# Shaping a nanobody against bacterial single-stranded DNA-binding protein

A helical tyrosine marks one edge of this site, offering a binder both a flat ring to lean on and a partner for hydrogen bonds. It belongs to our target, the single-stranded DNA-binding protein of Gammaproteobacteria.

Target sequence: MSNDLNRCEFIGRLGADPDLNFTAKGVAVARFSLAVNKRWKDRGSGVQQEDTQWIRIVAFRGLAEVCGQYLSRGSRIFIAGEMKNRTFQDGERERRVTEIIAQEMLMLDSRGSRSATPDTSSPHRSWGQMHPAYKKD

Starting nanobody: QVQLVESGGGLVQAGGTLKLSCAASGSTSNILYMAWYRQAPGKQRELVASILRGTKTNYADSVKGRFTISKDNAENTLYLRMNSLKPEDTAVYYCKANVIRGIRAAKYWGQGTQVTVSS

Every structure and outcome here is a computed prediction, with no experiment behind it. Residues are numbered sequentially along each chain, without an antibody scheme.

That tyrosine is target Y70, on a helical stretch with G62, E65, V66, G68 and Q69. The nanobody's third binding loop, CDR3, lies along it, while CDR1 and CDR2 reach a neighboring target strand carrying L20, N21 and F22. Mutations are always in the binder, and each variant is compared with the template, the best design so far.

## L52V + I100W

What happens if a CDR2 side chain shrinks while one in CDR3 grows? The pair is predicted to be very harmful. Binder L52 rests on target L20 and F22, and binder I100 fits against target E65, V66, Q69 and Y70. The variant has no reliable pose: valine may fall short of the strand, or tryptophan may crowd the helix.

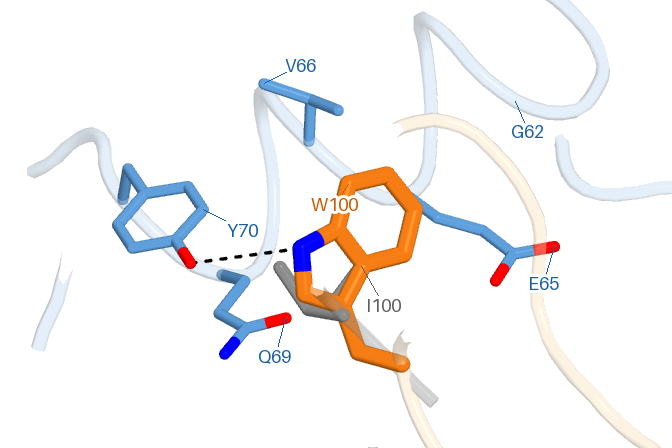
I100W, with the old side chain in gray, the new one in orange, and target residues including E65, V66, Q69 and Y70 in blue. Only one of the repeated predictions is pictured each time, with dashes for its possible hydrogen bonds; the text counts only contacts that most of the models share.

## G102A + I103V

Suppose CDR3 gains a carbon at one position and loses one at the next? This is expected to hurt badly. The backbone of binder G102 hydrogen-bonds to target Y70, while binder I103 only grazes target V66 and M107. Afterward the nanobody cannot be placed with confidence, a loss those modest contacts hardly explain.

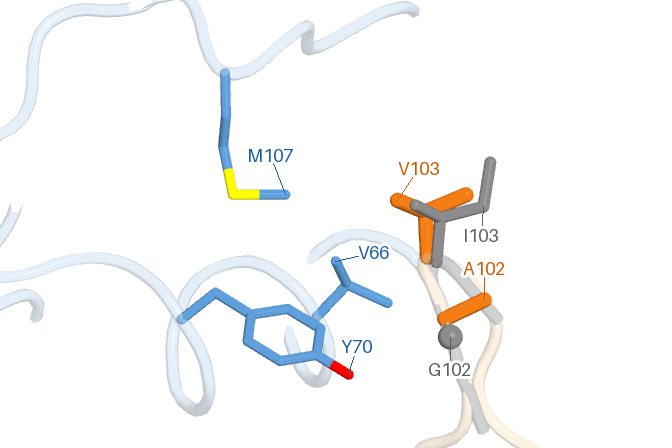
G102A + I103V beside target V66, Y70 and M107.

## G102A + I103L

And the same alanine with leucine next door? This is computed to be favorable, and it becomes the template. Binder A102 keeps the backbone bond to target Y70. Binder L103 adds its own backbone bond to that tyrosine and nestles against it and target A116 and P118.

Only position 103 separates this variant from the previous one, so alongside alanine, leucine is preferred to valine. Its longer reach may be the reason. Alanine's own contribution remains unknown.

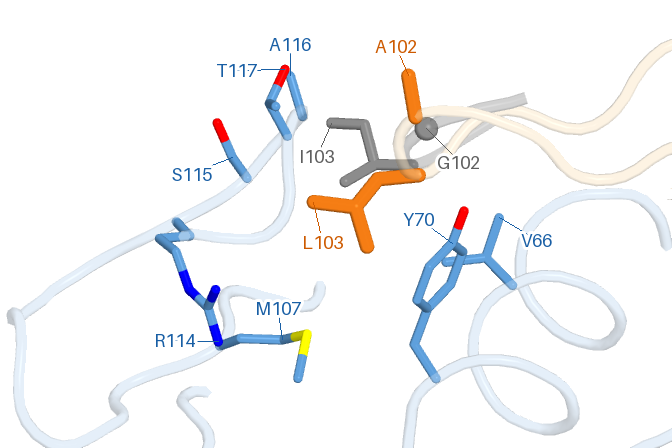
G102A + I103L with target V66, Y70, M107 and A116.

## R53Y + L103S

How do tyrosine in CDR2 and serine in CDR3 fare? They are computed to be strongly unfavorable. Binder R53 hydrogen-bonds to the backbone of target G68, and binder L103 leans on target Y70. No dependable pose remains, perhaps because tyrosine cannot reproduce arginine's bond, or because serine offers too little nonpolar surface.

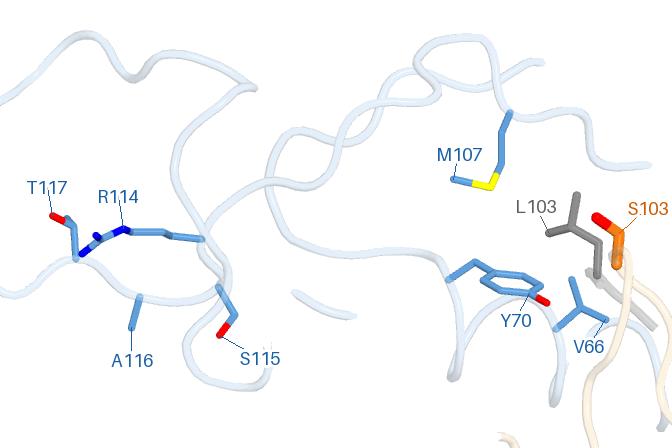
L103S near target V66, Y70 and A116.

## Y33L + L52Q

Can CDR1 trade a ring for leucine while CDR2 gains an amide? The trade is predicted to be severely harmful. Binder Y33 and L52 both cover target F22, and the leucine also meets target L20. The variant's placement is uncertain. Removing a ring and adding polarity could each spoil the fit to this greasy patch.

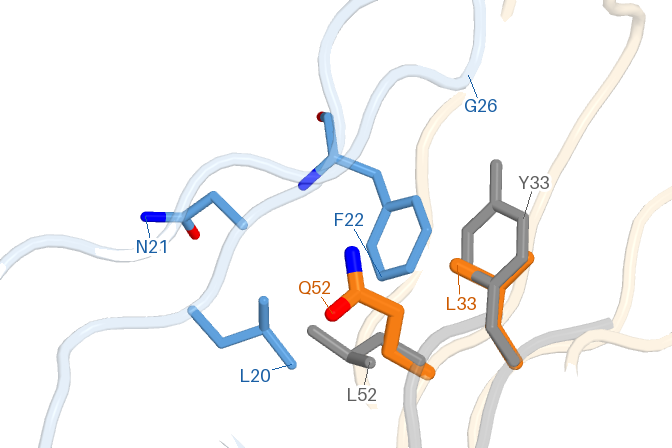
Y33L + L52Q facing target L20, N21 and F22.

## A102I + R104K

What about more bulk in CDR3, with one positive residue swapped for another? We expect this to hurt greatly. Binder A102 holds target Y70 through its backbone, and binder R104 merely brushes target V66. The model finds no convincing arrangement afterward. Since lysine preserves the charge, isoleucine disturbing the loop is a plausible, unproven cause.

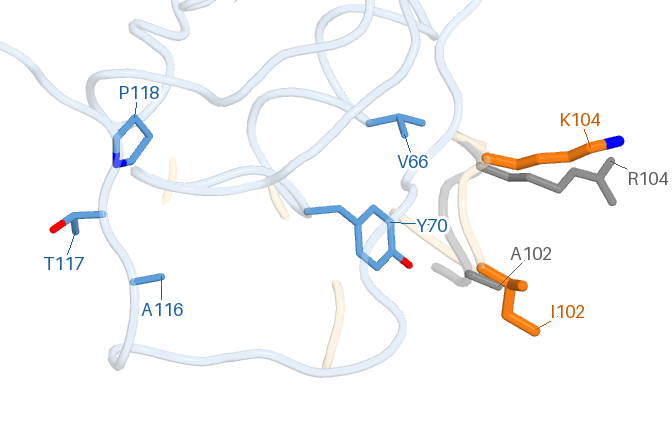
A102I + R104K with target V66, Y70 and P118.

## R53D + R104M

What if CDR2 and CDR3 each give up an arginine? The result is computed to be highly unfavorable, with no trustworthy pose. Binder R104 has little contact to lose, but R53 donates a hydrogen bond to the backbone of target G68. Aspartate is much shorter and, when charged, has no side-chain hydrogen to donate.

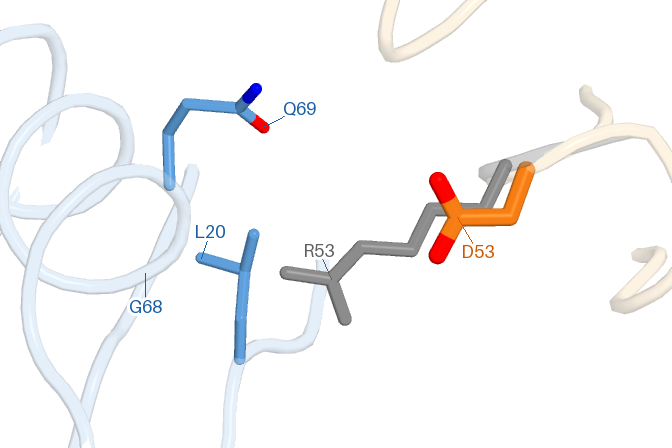
R53D opposite target L20, G68 and Q69.

## Y33V + K56Y

Could a tyrosine leave CDR1 as another appears in CDR2? That is predicted to be very harmful. In the template, binder Y33 lies against target F22 and binder K56 hydrogen-bonds to target N21. The variant finds no clear seat, possibly because both holds on the strand are altered together.

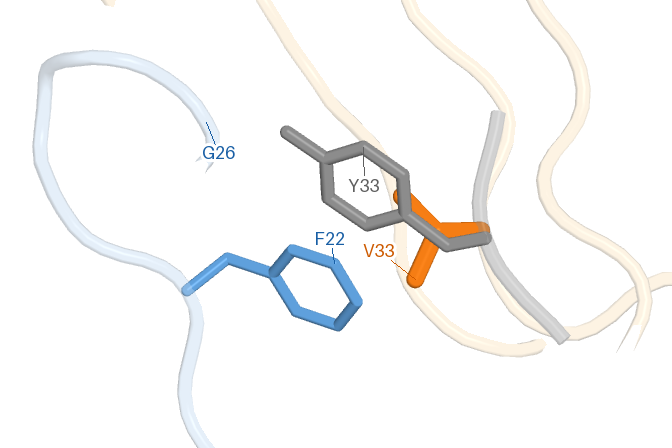
Y33V next to target F22 and G26.

## L32Y + Y33I

Does it matter if the CDR1 ring moves back one position? The shift is expected to hurt considerably. Binder L32 spans target L20 and E65, beside the contact of binder Y33 with target F22. No secure pose survives. Tyrosine may be too large at 32, and isoleucine lacks a flat face at 33.

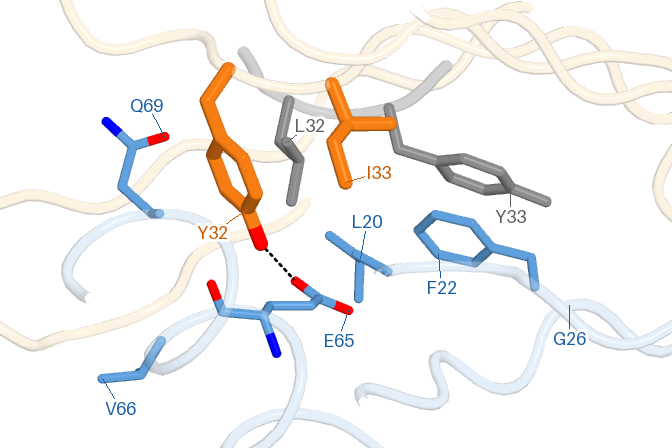
L32Y + Y33I among target L20, F22 and E65.

## L32Y + N98D

What if that tyrosine comes with an acid in CDR3? This pairing is computed to be strongly unfavorable and leaves the complex unresolved. Binder N98 touches target E65 and hydrogen-bonds to it. Aspartate would replace a donor with a negative charge facing another, although crowding at binder position 32 could also contribute.

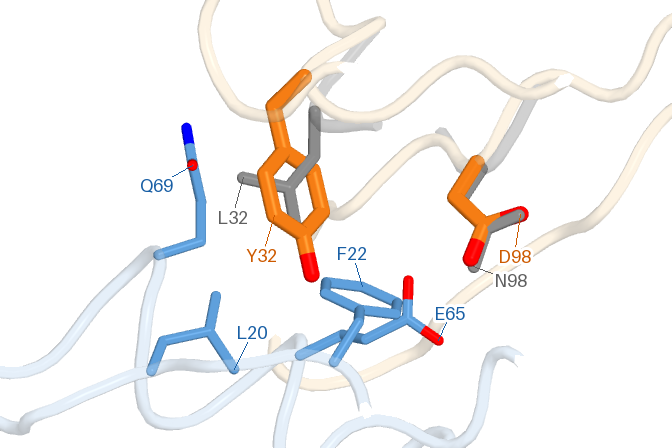
L32Y + N98D around target L20, F22, E65 and Q69.

## R53E + A102V

How about glutamate in CDR2 and valine in CDR3? Together they are predicted to be highly harmful. The template's bonds from binder R53 to target G68 and from binder A102 to target Y70 give way to an uncertain pose. Glutamate outreaches aspartate but is still no donor, and branched valine may strain the loop.

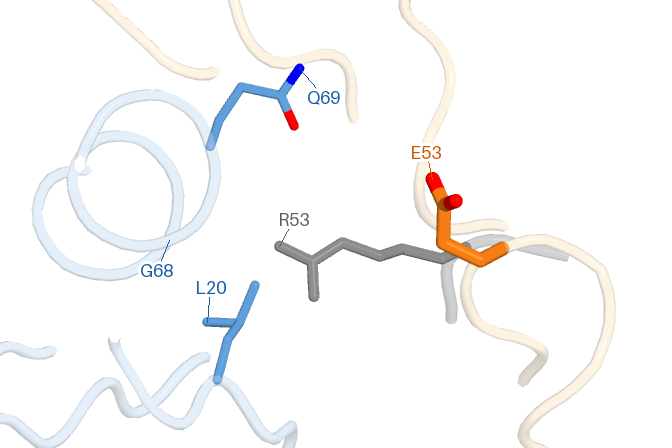
R53E beside target L20, G68 and Q69.

## Y33W + I100V

What follows from enlarging the CDR1 ring and trimming a CDR3 side chain? The combination is predicted to be helpful and is carried forward as the template. Binder W33 keeps target F22 and extends to target G26. Binder V100 meets target E65, Q69 and Y70, as isoleucine did, and regains target V66, which the outgoing template's I100 no longer packed against.

A broader ring may cover more surface, and valine may let the loop settle closer. Neither mutation can take the credit alone.

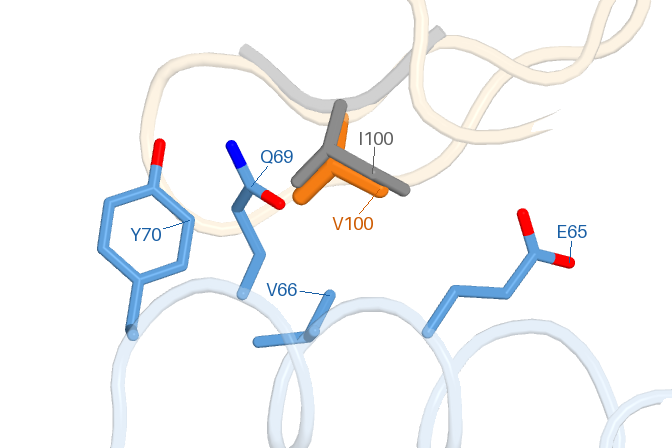
I100V against target E65, V66, Q69 and Y70.

## N98I + V100Y

Will CDR3 take an isoleucine and a tyrosine? These are expected to hurt severely. Isoleucine cannot make the side-chain bond that binder N98 forms with target E65, and tyrosine may overfill the place of binder V100 on the helix. With no reliable pose, both explanations remain inferences.

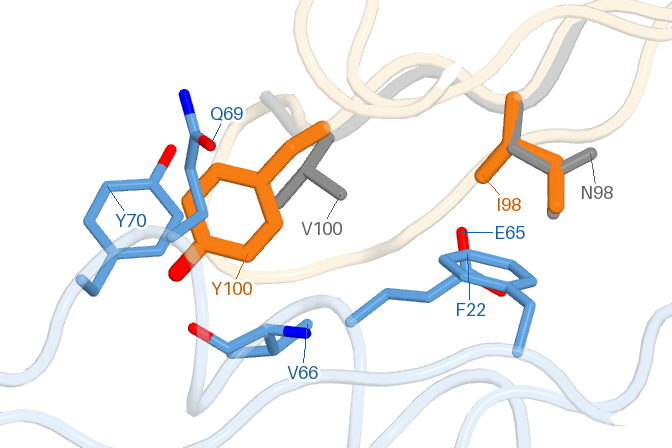
N98I + V100Y with target F22, E65, V66 and Y70.

## N98H + R101Q

What do histidine and glutamine do in the same loop? They are predicted to be harmless but bring no clear gain, so the template stays. Binder H98 touches and hydrogen-bonds to target E65 as asparagine does, consistent with both being donors. Binder Q101, like the arginine before it, only skims target Y70.

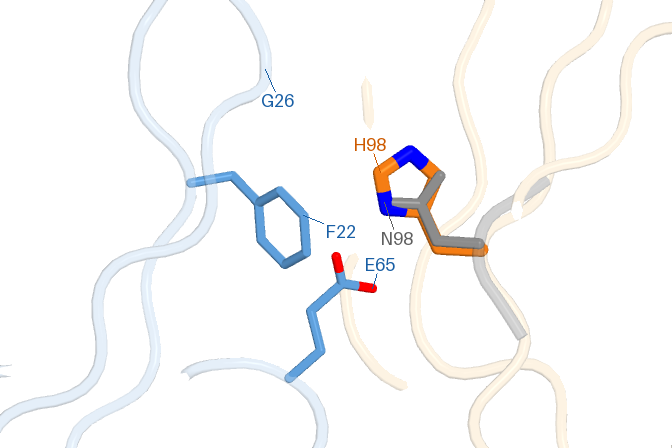
N98H near target F22, G26 and E65.

## W33Y + R53L

Suppose CDR1 returns to tyrosine while CDR2 takes a leucine? This is computed to be very unfavorable, and here the modelled contacts show what goes missing. Binder Y33 retains target F22 but loses G26. Binder L53 forfeits the bond to target G68 and finds no lasting contact instead. Either loss could matter.

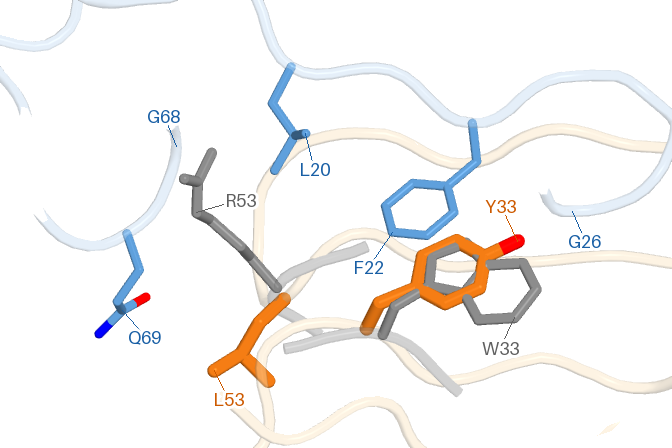
W33Y + R53L with target F22, G26, G68 and Q69.

## L32M + L103I

Are leucines in CDR1 and CDR3 interchangeable with similar nonpolar residues? These swaps are predicted to be very harmful. Binder L32 sits against target L20 and E65, while binder L103 now covers target V66 and Y70 and keeps its backbone bond to the latter. The variant cannot be confidently positioned. Shape may matter beyond greasiness, though the starting design accommodates isoleucine at 103.

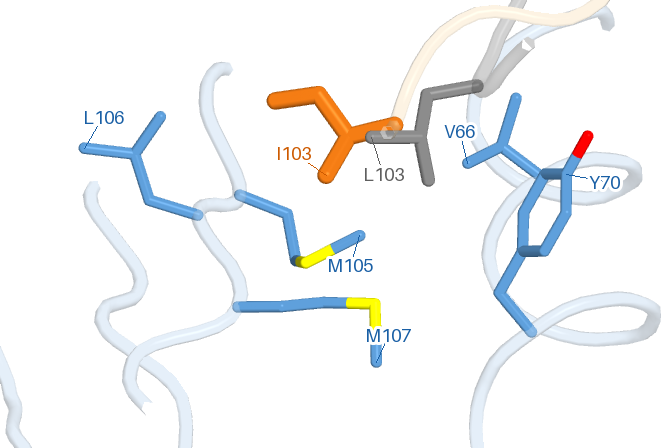
L103I beside target V66, Y70 and M107.

## W33L + N98D

What about leucine in CDR1 with aspartate in CDR3? The pair is expected to hurt a great deal, and no credible pose emerges. Leucine probably cannot span target F22 and G26 as binder W33 does, and aspartate may repel target E65 where binder N98 bonds to it.

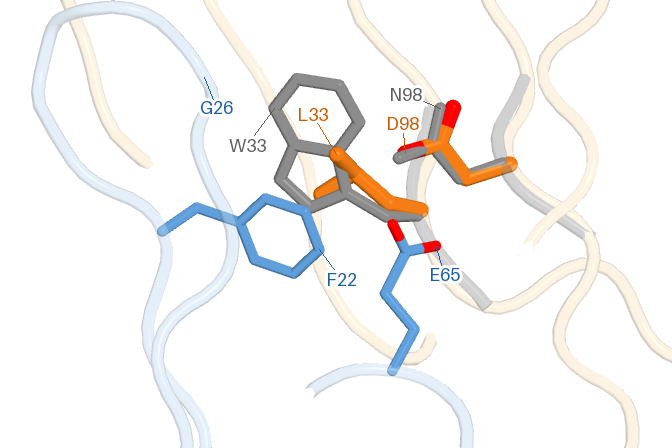
W33L + N98D facing target F22, G26 and E65.

## N98A + V100W

Can shrinking one CDR3 residue offset enlarging another? The exchange is computed to be strongly unfavorable, leaving the pose in doubt. Alanine drops the amide that bonds to target E65, and tryptophan may be too bulky for valine's seat among target E65, V66, Q69 and Y70.

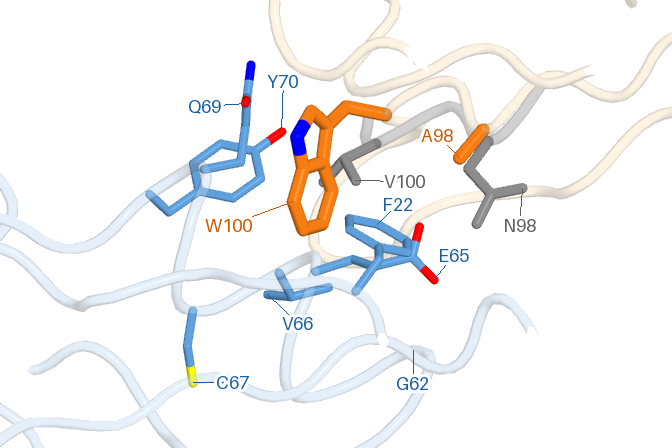
N98A + V100W among target E65, V66, Q69 and Y70.

## What this target wants

The best design carries Y33W + I100V + G102A + I103L and is computed to be far more favorable than the start, with moderate confidence in its modelled interface.

Final sequence: QVQLVESGGGLVQAGGTLKLSCAASGSTSNILWMAWYRQAPGKQRELVASILRGTKTNYADSVKGRFTISKDNAENTLYLRMNSLKPEDTAVYYCKANVVRALRAAKYWGQGTQVTVSS

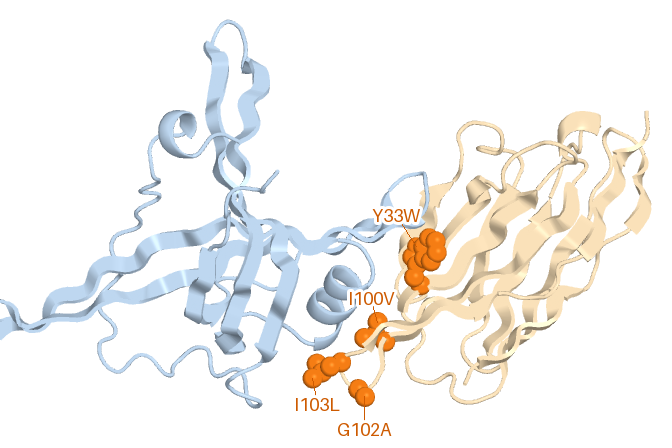
The whole final complex, with the target in pale blue, the binder in pale orange and side chains that differ from the start as orange spheres.

Along the target's strand, the predictions favor an aromatic residue at binder position 33 over target F22, with tryptophan in the best design. Binder L32 and L52 supply the surrounding nonpolar surface, and binder K56 bonds to target N21.

Along the helix, they favor arginine at binder 53 for the backbone of target G68, a donor such as asparagine or histidine at 98 for target E65, and a compact branched side chain at 100. A small residue at 102 and leucine at 103 accompany the backbone bonds to target Y70.

They argue against acids at binder 53 or 98, large rings at 32 or 100, loss of the ring at 33, branching at 102 and short side chains at 103. Because the mutations come in pairs, most of these preferences are patterns across variants rather than isolated effects.